The target was a TubC N-terminal docking domain-containing protein from Gemmata, and the sequence used may represent one domain of it. The starting binder was a 66-residue minibinder with three helices.

Target sequence: MNTRDLITALRGRGFLLAVVDGKLAVRPATRLAAADREAIRRNLPELVAALANESLAPADMKSPTVSDAWDGDLAHRLMYTADTLVSELGVSGCRTTVQDAAEAVVRAHAAENMTELRRAVSVFVTVVRGLGARSSTEARAG

Starting binder sequence: SYSPFLLLLNGRLEEGREEGISVEEVVREMMEFFRENMQKYYDRMSEEEKEEFIRRFREIVRYYQQ

Predicted starting complex, target first:
Amino acid sequence: MNTRDLITALRGRGFLLAVVDGKLAVRPATRLAAADREAIRRNLPELVAALANESLAPADMKSPTVSDAWDGDLAHRLMYTADTLVSELGVSGCRTTVQDAAEAVVRAHAAENMTELRRAVSVFVTVVRGLGARSSTEARAG
Amino acid sequence: SYSPFLLLLNGRLEEGREEGISVEEVVREMMEFFRENMQKYYDRMSEEEKEEFIRRFREIVRYYQQ
Repeated sequence: MNTRDLITALRGRGFLLAVVDGKLAVRPATRLAAADREAIRRNLPELVAALANESLAPADMKSPTVSDAWDGDLAHRLMYTADTLVSELGVSGCRTTVQDAAEAVVRAHAAENMTELRRAVSVFVTVVRGLGARSSTEARAG
Repeated sequence: SYSPFLLLLNGRLEEGREEGISVEEVVREMMEFFRENMQKYYDRMSEEEKEEFIRRFREIVRYYQQ
């Protein structure tokens, strides 16, 4: 498996790959299988070089102040990620904080604002994970 | 419980139940929100994604109609 094939395979499975300060960043790192981690380690210098060459074109992974062009395929993957997380955790929409976060995602997607969509999905994931961990064990203590 | 829109739909139906707003009225409001904010996303879905979305939508609504 060459470096390009590895990048393509990981991106096809929904991973984000970037180079930050000369180091490879893979998100979400906790979902990498042991075989993936080994393949990344074995190919690390070439992965960094290949991804750095991609970022010579203006790729906006590093800065929230740089405008993201709308990427319909990435937007679809972000929405799918949010959907998958909700399904896995079984979170309900009863909390105002969940509703606000969900509305922000929907509005950012409708506005085709890639920067805001990334932010809104990140906030949504954080909110949903927090409620999923508490709500299944808490039984509405408050 | 699935996509952000469907989670929002669930939340609005629950609030409506607590506030005495009919399921029909909440759905009408959510369909207006859908047309304004989700239509482009829905139109770009595959047929399989559309079918799953509609199935999940109906499942949520049916839960509150009981």

The site was mostly helical, mixing nonpolar target residues such as M79, V86, V106 and F124 with polar ones such as D83, Q99, E103 and H109. The binder met it mainly through its first two helices. Every structure and outcome described here was computed, and none was measured. Each design applied its edits to the running best, initially the starting binder, and was compared with it.

## Design 1

The edits were Y to F at position 2 and L to E at position 7, and predicted binding was greatly reduced. In the binder's first helix, Y2 had only grazed the target, whereas L7 had nestled against target V86, S92, G93, V98 and F124. The variant could not be placed with confidence. A charge in that largely nonpolar patch was a plausible cause, though the edits were not separated. Neither was kept.

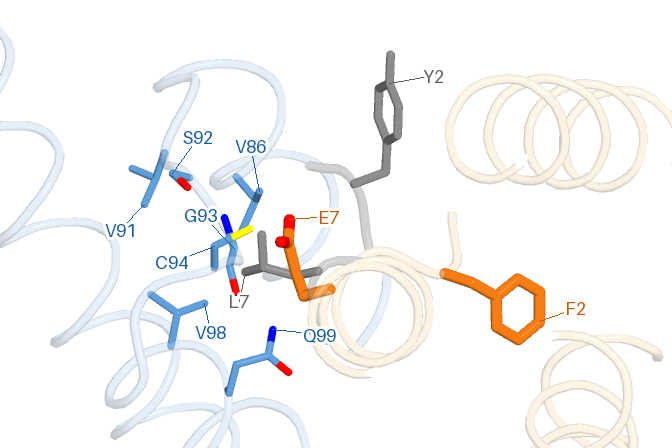
L to E at position 7 and Y to F at position 2, with target residues including V86, G93 and V98; in the close-ups, old side chains are gray, new ones orange and target residues blue. The close-ups each come from a single predicted structure, whose polar contacts are dashed; only those that persist from model to model count as bonds in the text.

## Design 2

Pairing L to K at position 8 with Y to W at position 41 reduced predicted binding. Binder L8 had rested on target Q99 and E103, and Y41, in the second helix, on target H109. No reliable pose emerged. Either the new charge or the larger ring might have fitted poorly, and both were dropped.

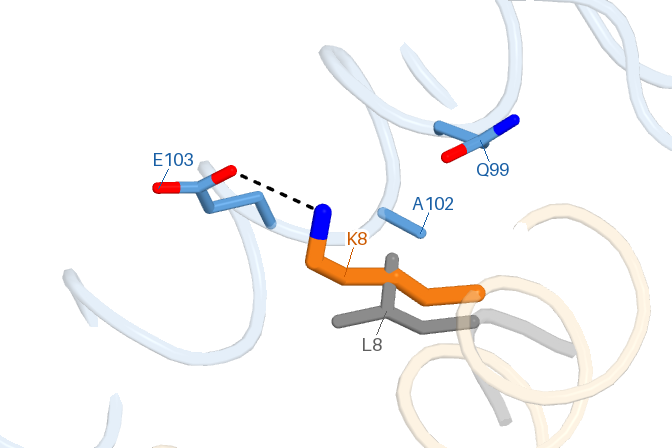
L to K at position 8, with target Q99, A102 and E103.

## Design 3

With S to Q at position 3 and K to Q at position 40, predicted binding was essentially unchanged. Binder Q3 retained the backbone hydrogen bond to target D83, a bond that need not depend on the side chain, and also reached target V86. Position 40 made no lasting contact either way. Binder P4 and L7 lost touch with target A82 and S92, respectively. The starting binder remained the running best.

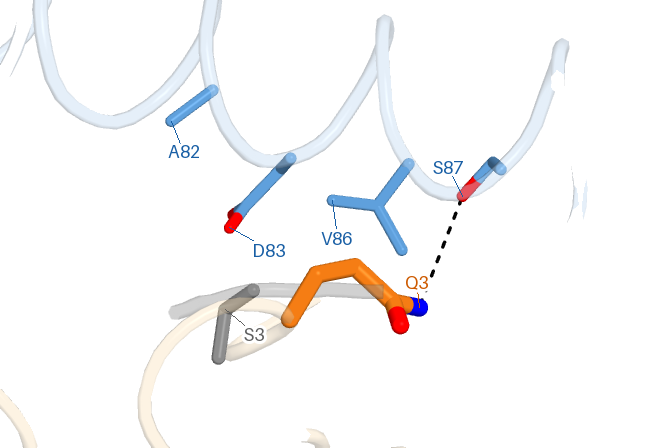
S to Q at position 3, with target A82, D83, V86 and S87.

## Design 4

K to L at position 40, on its own, reduced predicted binding. The lysine, in the binder's second helix, had no stable partner on the target, and the variant's placement was uncertain, so the contacts did not explain the loss. The edit was set aside.

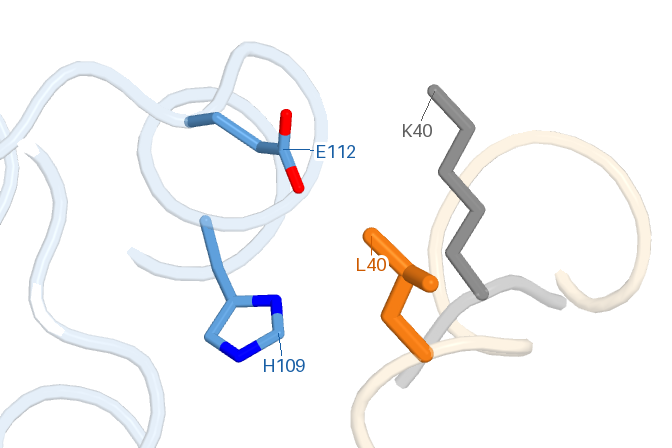
K to L at position 40, with target H109 and E112.

## Design 5

After Y to V at position 41 and R to D at position 56, predicted binding was improved. The smaller V41 still lay against target H109, while D56, in the binder's third helix, gave up the arginine's salt bridge to target D83. Binder S3 gained contact with target V86, and P4 and L7 lost target A82 and V98, respectively. The binder may have settled differently, but neither edit could be credited alone. Both entered the running best.

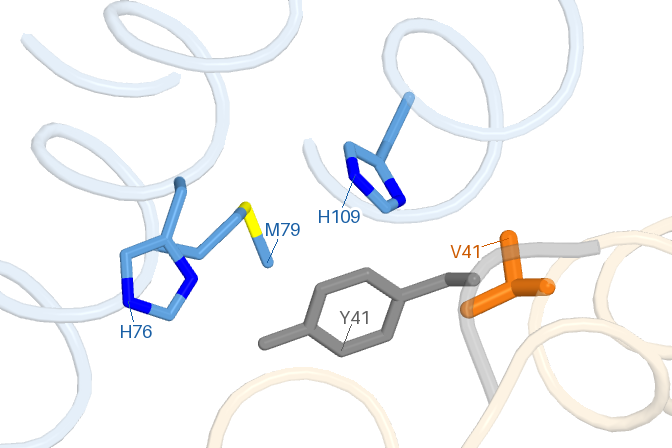
Y to V at position 41, with target H76, M79 and H109.

## Design 6

The edit was E to Y at position 15, and predicted binding was reduced. The glutamate in the binder's first helix had hydrogen-bonded to target Q99, which the tyrosine merely brushed. Binder P4 also slipped off target A102, and L7 off target S92. A rigid ring probably suited that polar partner less well than a flexible carboxylate. E15 stayed.

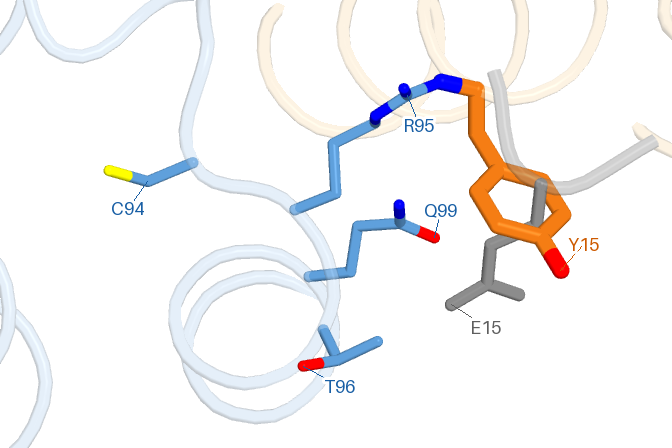
E to Y at position 15, with target C94, R95, T96 and Q99.

## Design 7

L to T at position 7 greatly reduced predicted binding. Binder L7 had been seated among target V86, S92, G93 and F124, and the variant yielded no dependable pose. Threonine is shorter, more polar and less favorable in a helix, so it probably could not fill the same space. The leucine was retained.

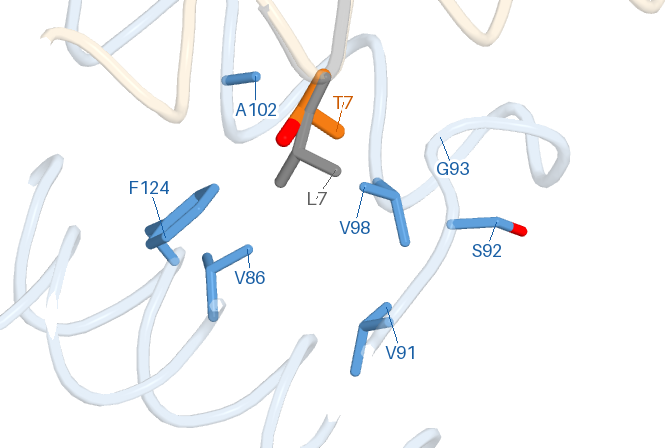
L to T at position 7, laid onto the earlier design's pose, with target residues including V86, G93 and F124.

## Design 8

For N to K at position 10, predicted binding was reduced. Binder N10 had only skimmed target S92 and G93, and the lysine found no steady partner. Binder L7 left those same residues and gained a backbone hydrogen bond to target Q99, while L8 gained target A102 and E15 lost its bond to Q99. The cost may have come from this shift along the first helix. The edit was discarded.

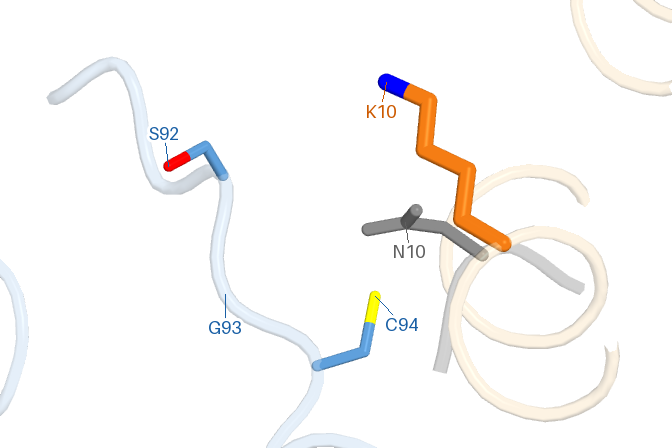
N to K at position 10, with target S92, G93 and C94.

## Design 9

Combining L to T at position 7 with E to F at position 14 reduced predicted binding. Binder T7 touched target A102 in place of the leucine's patch around V86 and F124. F14 leaned on target C94, as the glutamate had. The loss was milder than with T7 alone, so F14 may have compensated in part, but neither edit was carried forward.

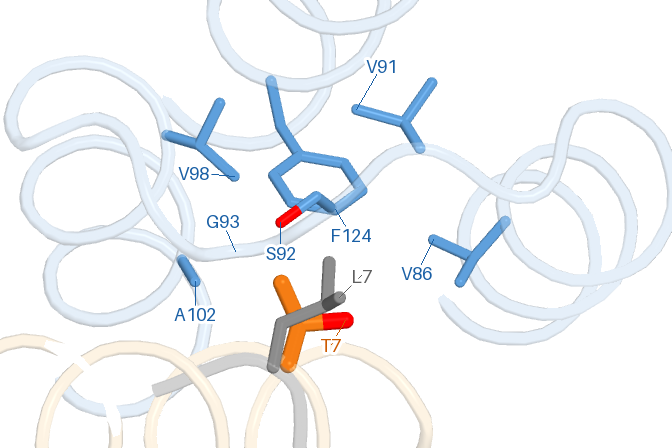
L to T at position 7, with target residues including V86, A102 and F124.

## Design 10

The edits were Y to I at position 2 and N to Y at position 37, and predicted binding was sharply reduced. In the running best, binder Y2 lay on target M79 and hydrogen-bonded to H109, while N37 in the second helix sat against target A110. The variant had no trustworthy pose. Isoleucine could not supply that hydrogen bond, and tyrosine may have been too bulky beside A110, but the two effects could not be told apart. Both edits were dropped.

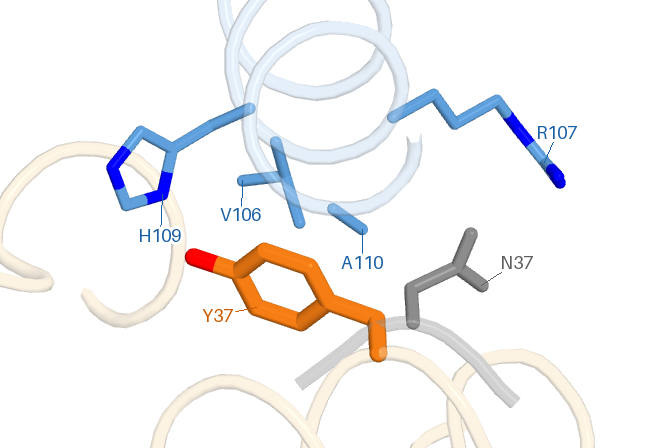
N to Y at position 37, laid onto the earlier design's pose, with target V106, R107, H109 and A110.

## Design 11

Y to P at position 2 left predicted binding greatly reduced. The proline made no persistent contact, forfeiting the tyrosine's packing on target M79 and its hydrogen bond to target H109. This suggested that the ring and hydroxyl mattered in this pose, although proline's backbone constraint could also have contributed. Y2 stayed.

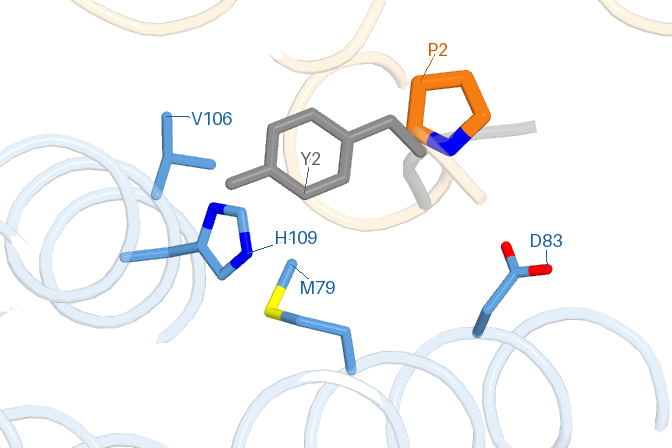
Y to P at position 2, with target M79, D83, V106 and H109.

## Design 12

With F to A at position 33, predicted binding was reduced by a wide margin. The ring had stretched from the binder's second helix across target E103, V106 and R107, and the variant could not be positioned reliably. A methyl group probably could not cover the valine and the nonpolar stems of its charged neighbors. F33 was retained.

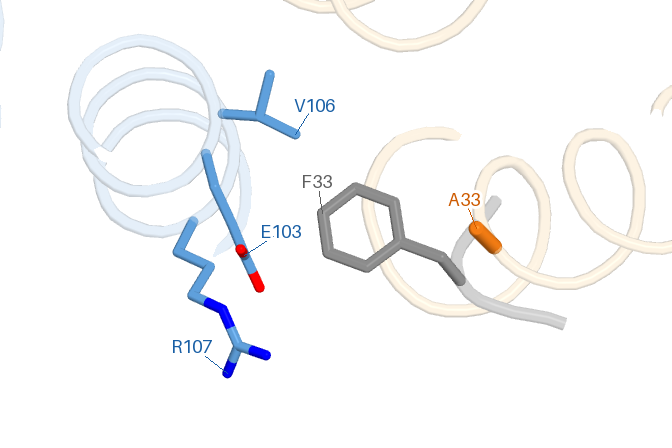
F to A at position 33, with target E103, V106 and R107.

## Design 13

P to L at position 4 improved predicted binding. The proline had touched target A102 and V105, whereas the leucine spread over M79, A82, V86, A102, V106 and F124. It also made a backbone hydrogen bond to target D83, plausibly through the amide hydrogen that proline lacks.

Binder L7 traded target S92 for L89 and a backbone bond to Q99, and L8 gained target A102. Binder R12 lost its hydrogen bond to target Q99 and its salt bridge with E103. Fuller nonpolar packing apparently outweighed those losses, and this design became the running best.

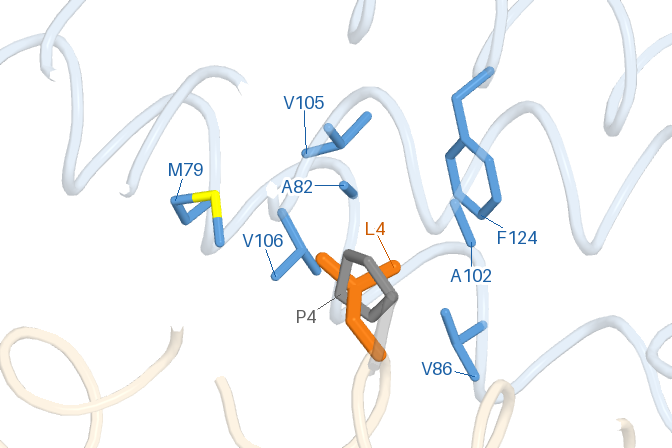
P to L at position 4, with target residues including M79, A82, V86, V106 and F124.

## Design 14

The edit was N to E at position 10, and predicted binding was about unchanged. Both side chains only grazed target C94, so the added charge found no evident partner. Binder F33 picked up target R107, but the running best was not replaced.

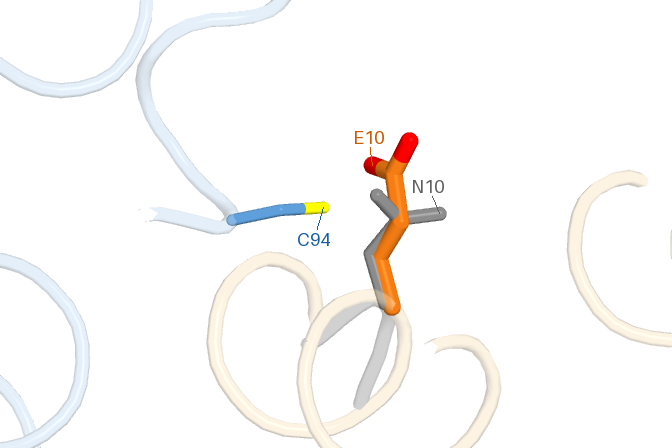
N to E at position 10, with the old binder laid onto the new pose and target C94 drawn.

## Design 15

When K to L at position 40 was tried on the current running best, predicted binding was improved. Here the lysine had formed a salt bridge with target E112. The leucine instead packed against target H109 and E112, and binder R44 gained a salt bridge with target D73.

The same edit had reduced predicted binding in design 4, before positions 4, 41 and 56 changed. Its value therefore seemed to depend on its surroundings, perhaps including the room left near target H109 by the smaller binder V41. L40 was carried forward.

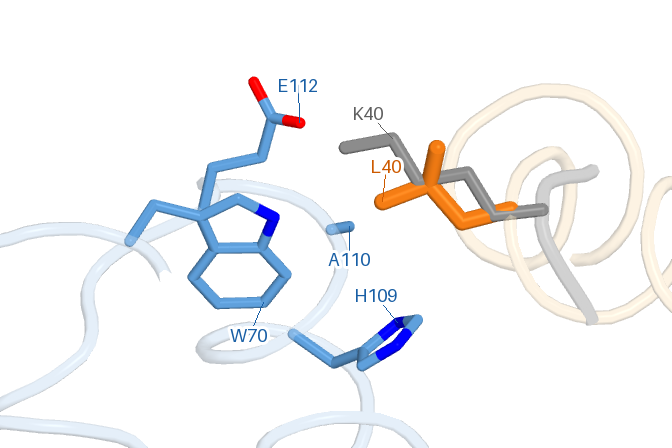
K to L at position 40, with target W70, H109, A110 and E112.

## Design 16

M to G at position 38 left predicted binding much the same. The second helix lost the methionine's contact with target V106, but binder F5 gained contact there and may have compensated. Binder L7 moved from target L89 and G93 toward V91 and C94, and L8 left target Q99. The running best kept M38.

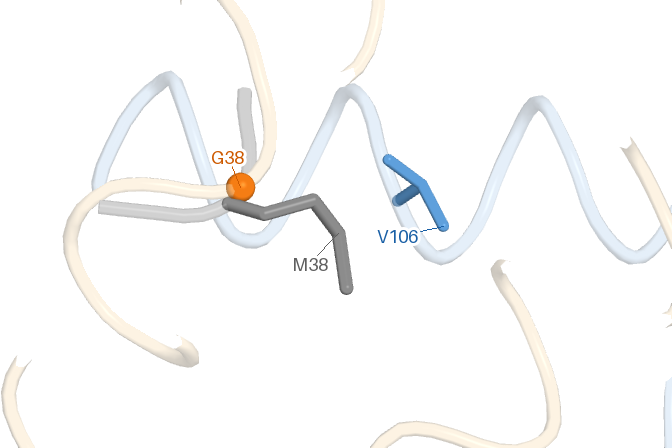
M to G at position 38, with target V106.

## Design 17

N to E at position 10 was tried again, now with L40 present, and predicted binding was improved. The glutamate still made only glancing contact with target C94. Binder F5 gained target V106 as M38 lost it, and L4 left target A102. These contacts did not explain why the outcome differed from design 14. The edit was kept.

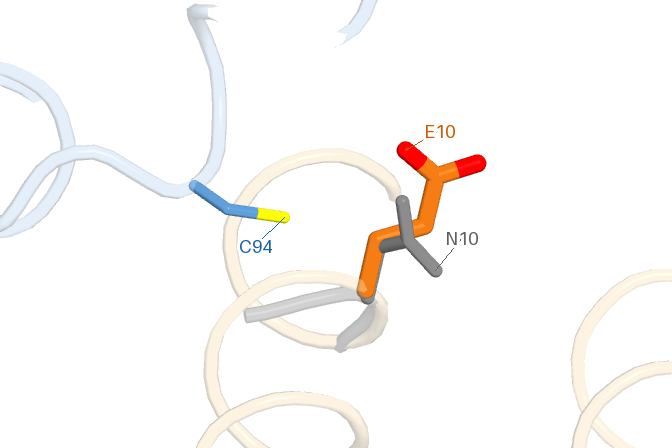
N to E at position 10, with target C94.

## The final design and the target's preferences

Design 17 was the best overall, with a confidently modelled interface and predicted binding greatly improved over the start. It carried P to L at position 4, N to E at position 10, K to L at position 40, Y to V at position 41 and R to D at position 56.

Final binder sequence: SYSLFLLLLEGRLEEGREEGISVEEVVREMMEFFRENMQLVYDRMSEEEKEEFIRDFREIVRYYQQ

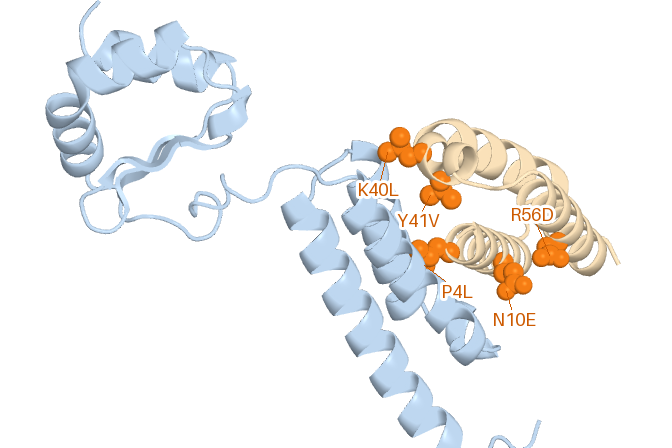
The whole final complex, with the target pale blue, the binder pale orange and side chains that differ from the start shown as orange spheres.

Above all, the predictions favored large nonpolar side chains on the binder's first helix. Binder L4 and L7 shared target V86 and F124, with L4 extending to M79 and A82, and L7 to L89 and G93. Binder F5 and L8 met target V106, and L8 also covered Q99, A102 and E103. Backbone hydrogen bonds tied binder S1, S3 and L4 to target D83, and L7 to target Q99.

On the second helix, the predictions favored a broad ring at position 33, over target E103, V106 and R107. Leucine at position 40 suited target H109 and E112, though only in the later setting. Binder N37 rested on target A110, and R44 paired with target D73 while contacting G72 and H76.

Away from these anchors, glutamate was preferred to lysine at binder position 10 and to tyrosine at position 15. Y2 appeared worth keeping, although it was not among the final design's main contacts. The salt bridges from binder positions 12, 40 and 56 were each given up in a design with improved predicted binding. The changes the predictions most disfavored were a short polar or charged residue at position 7, alanine at position 33 and proline at position 2.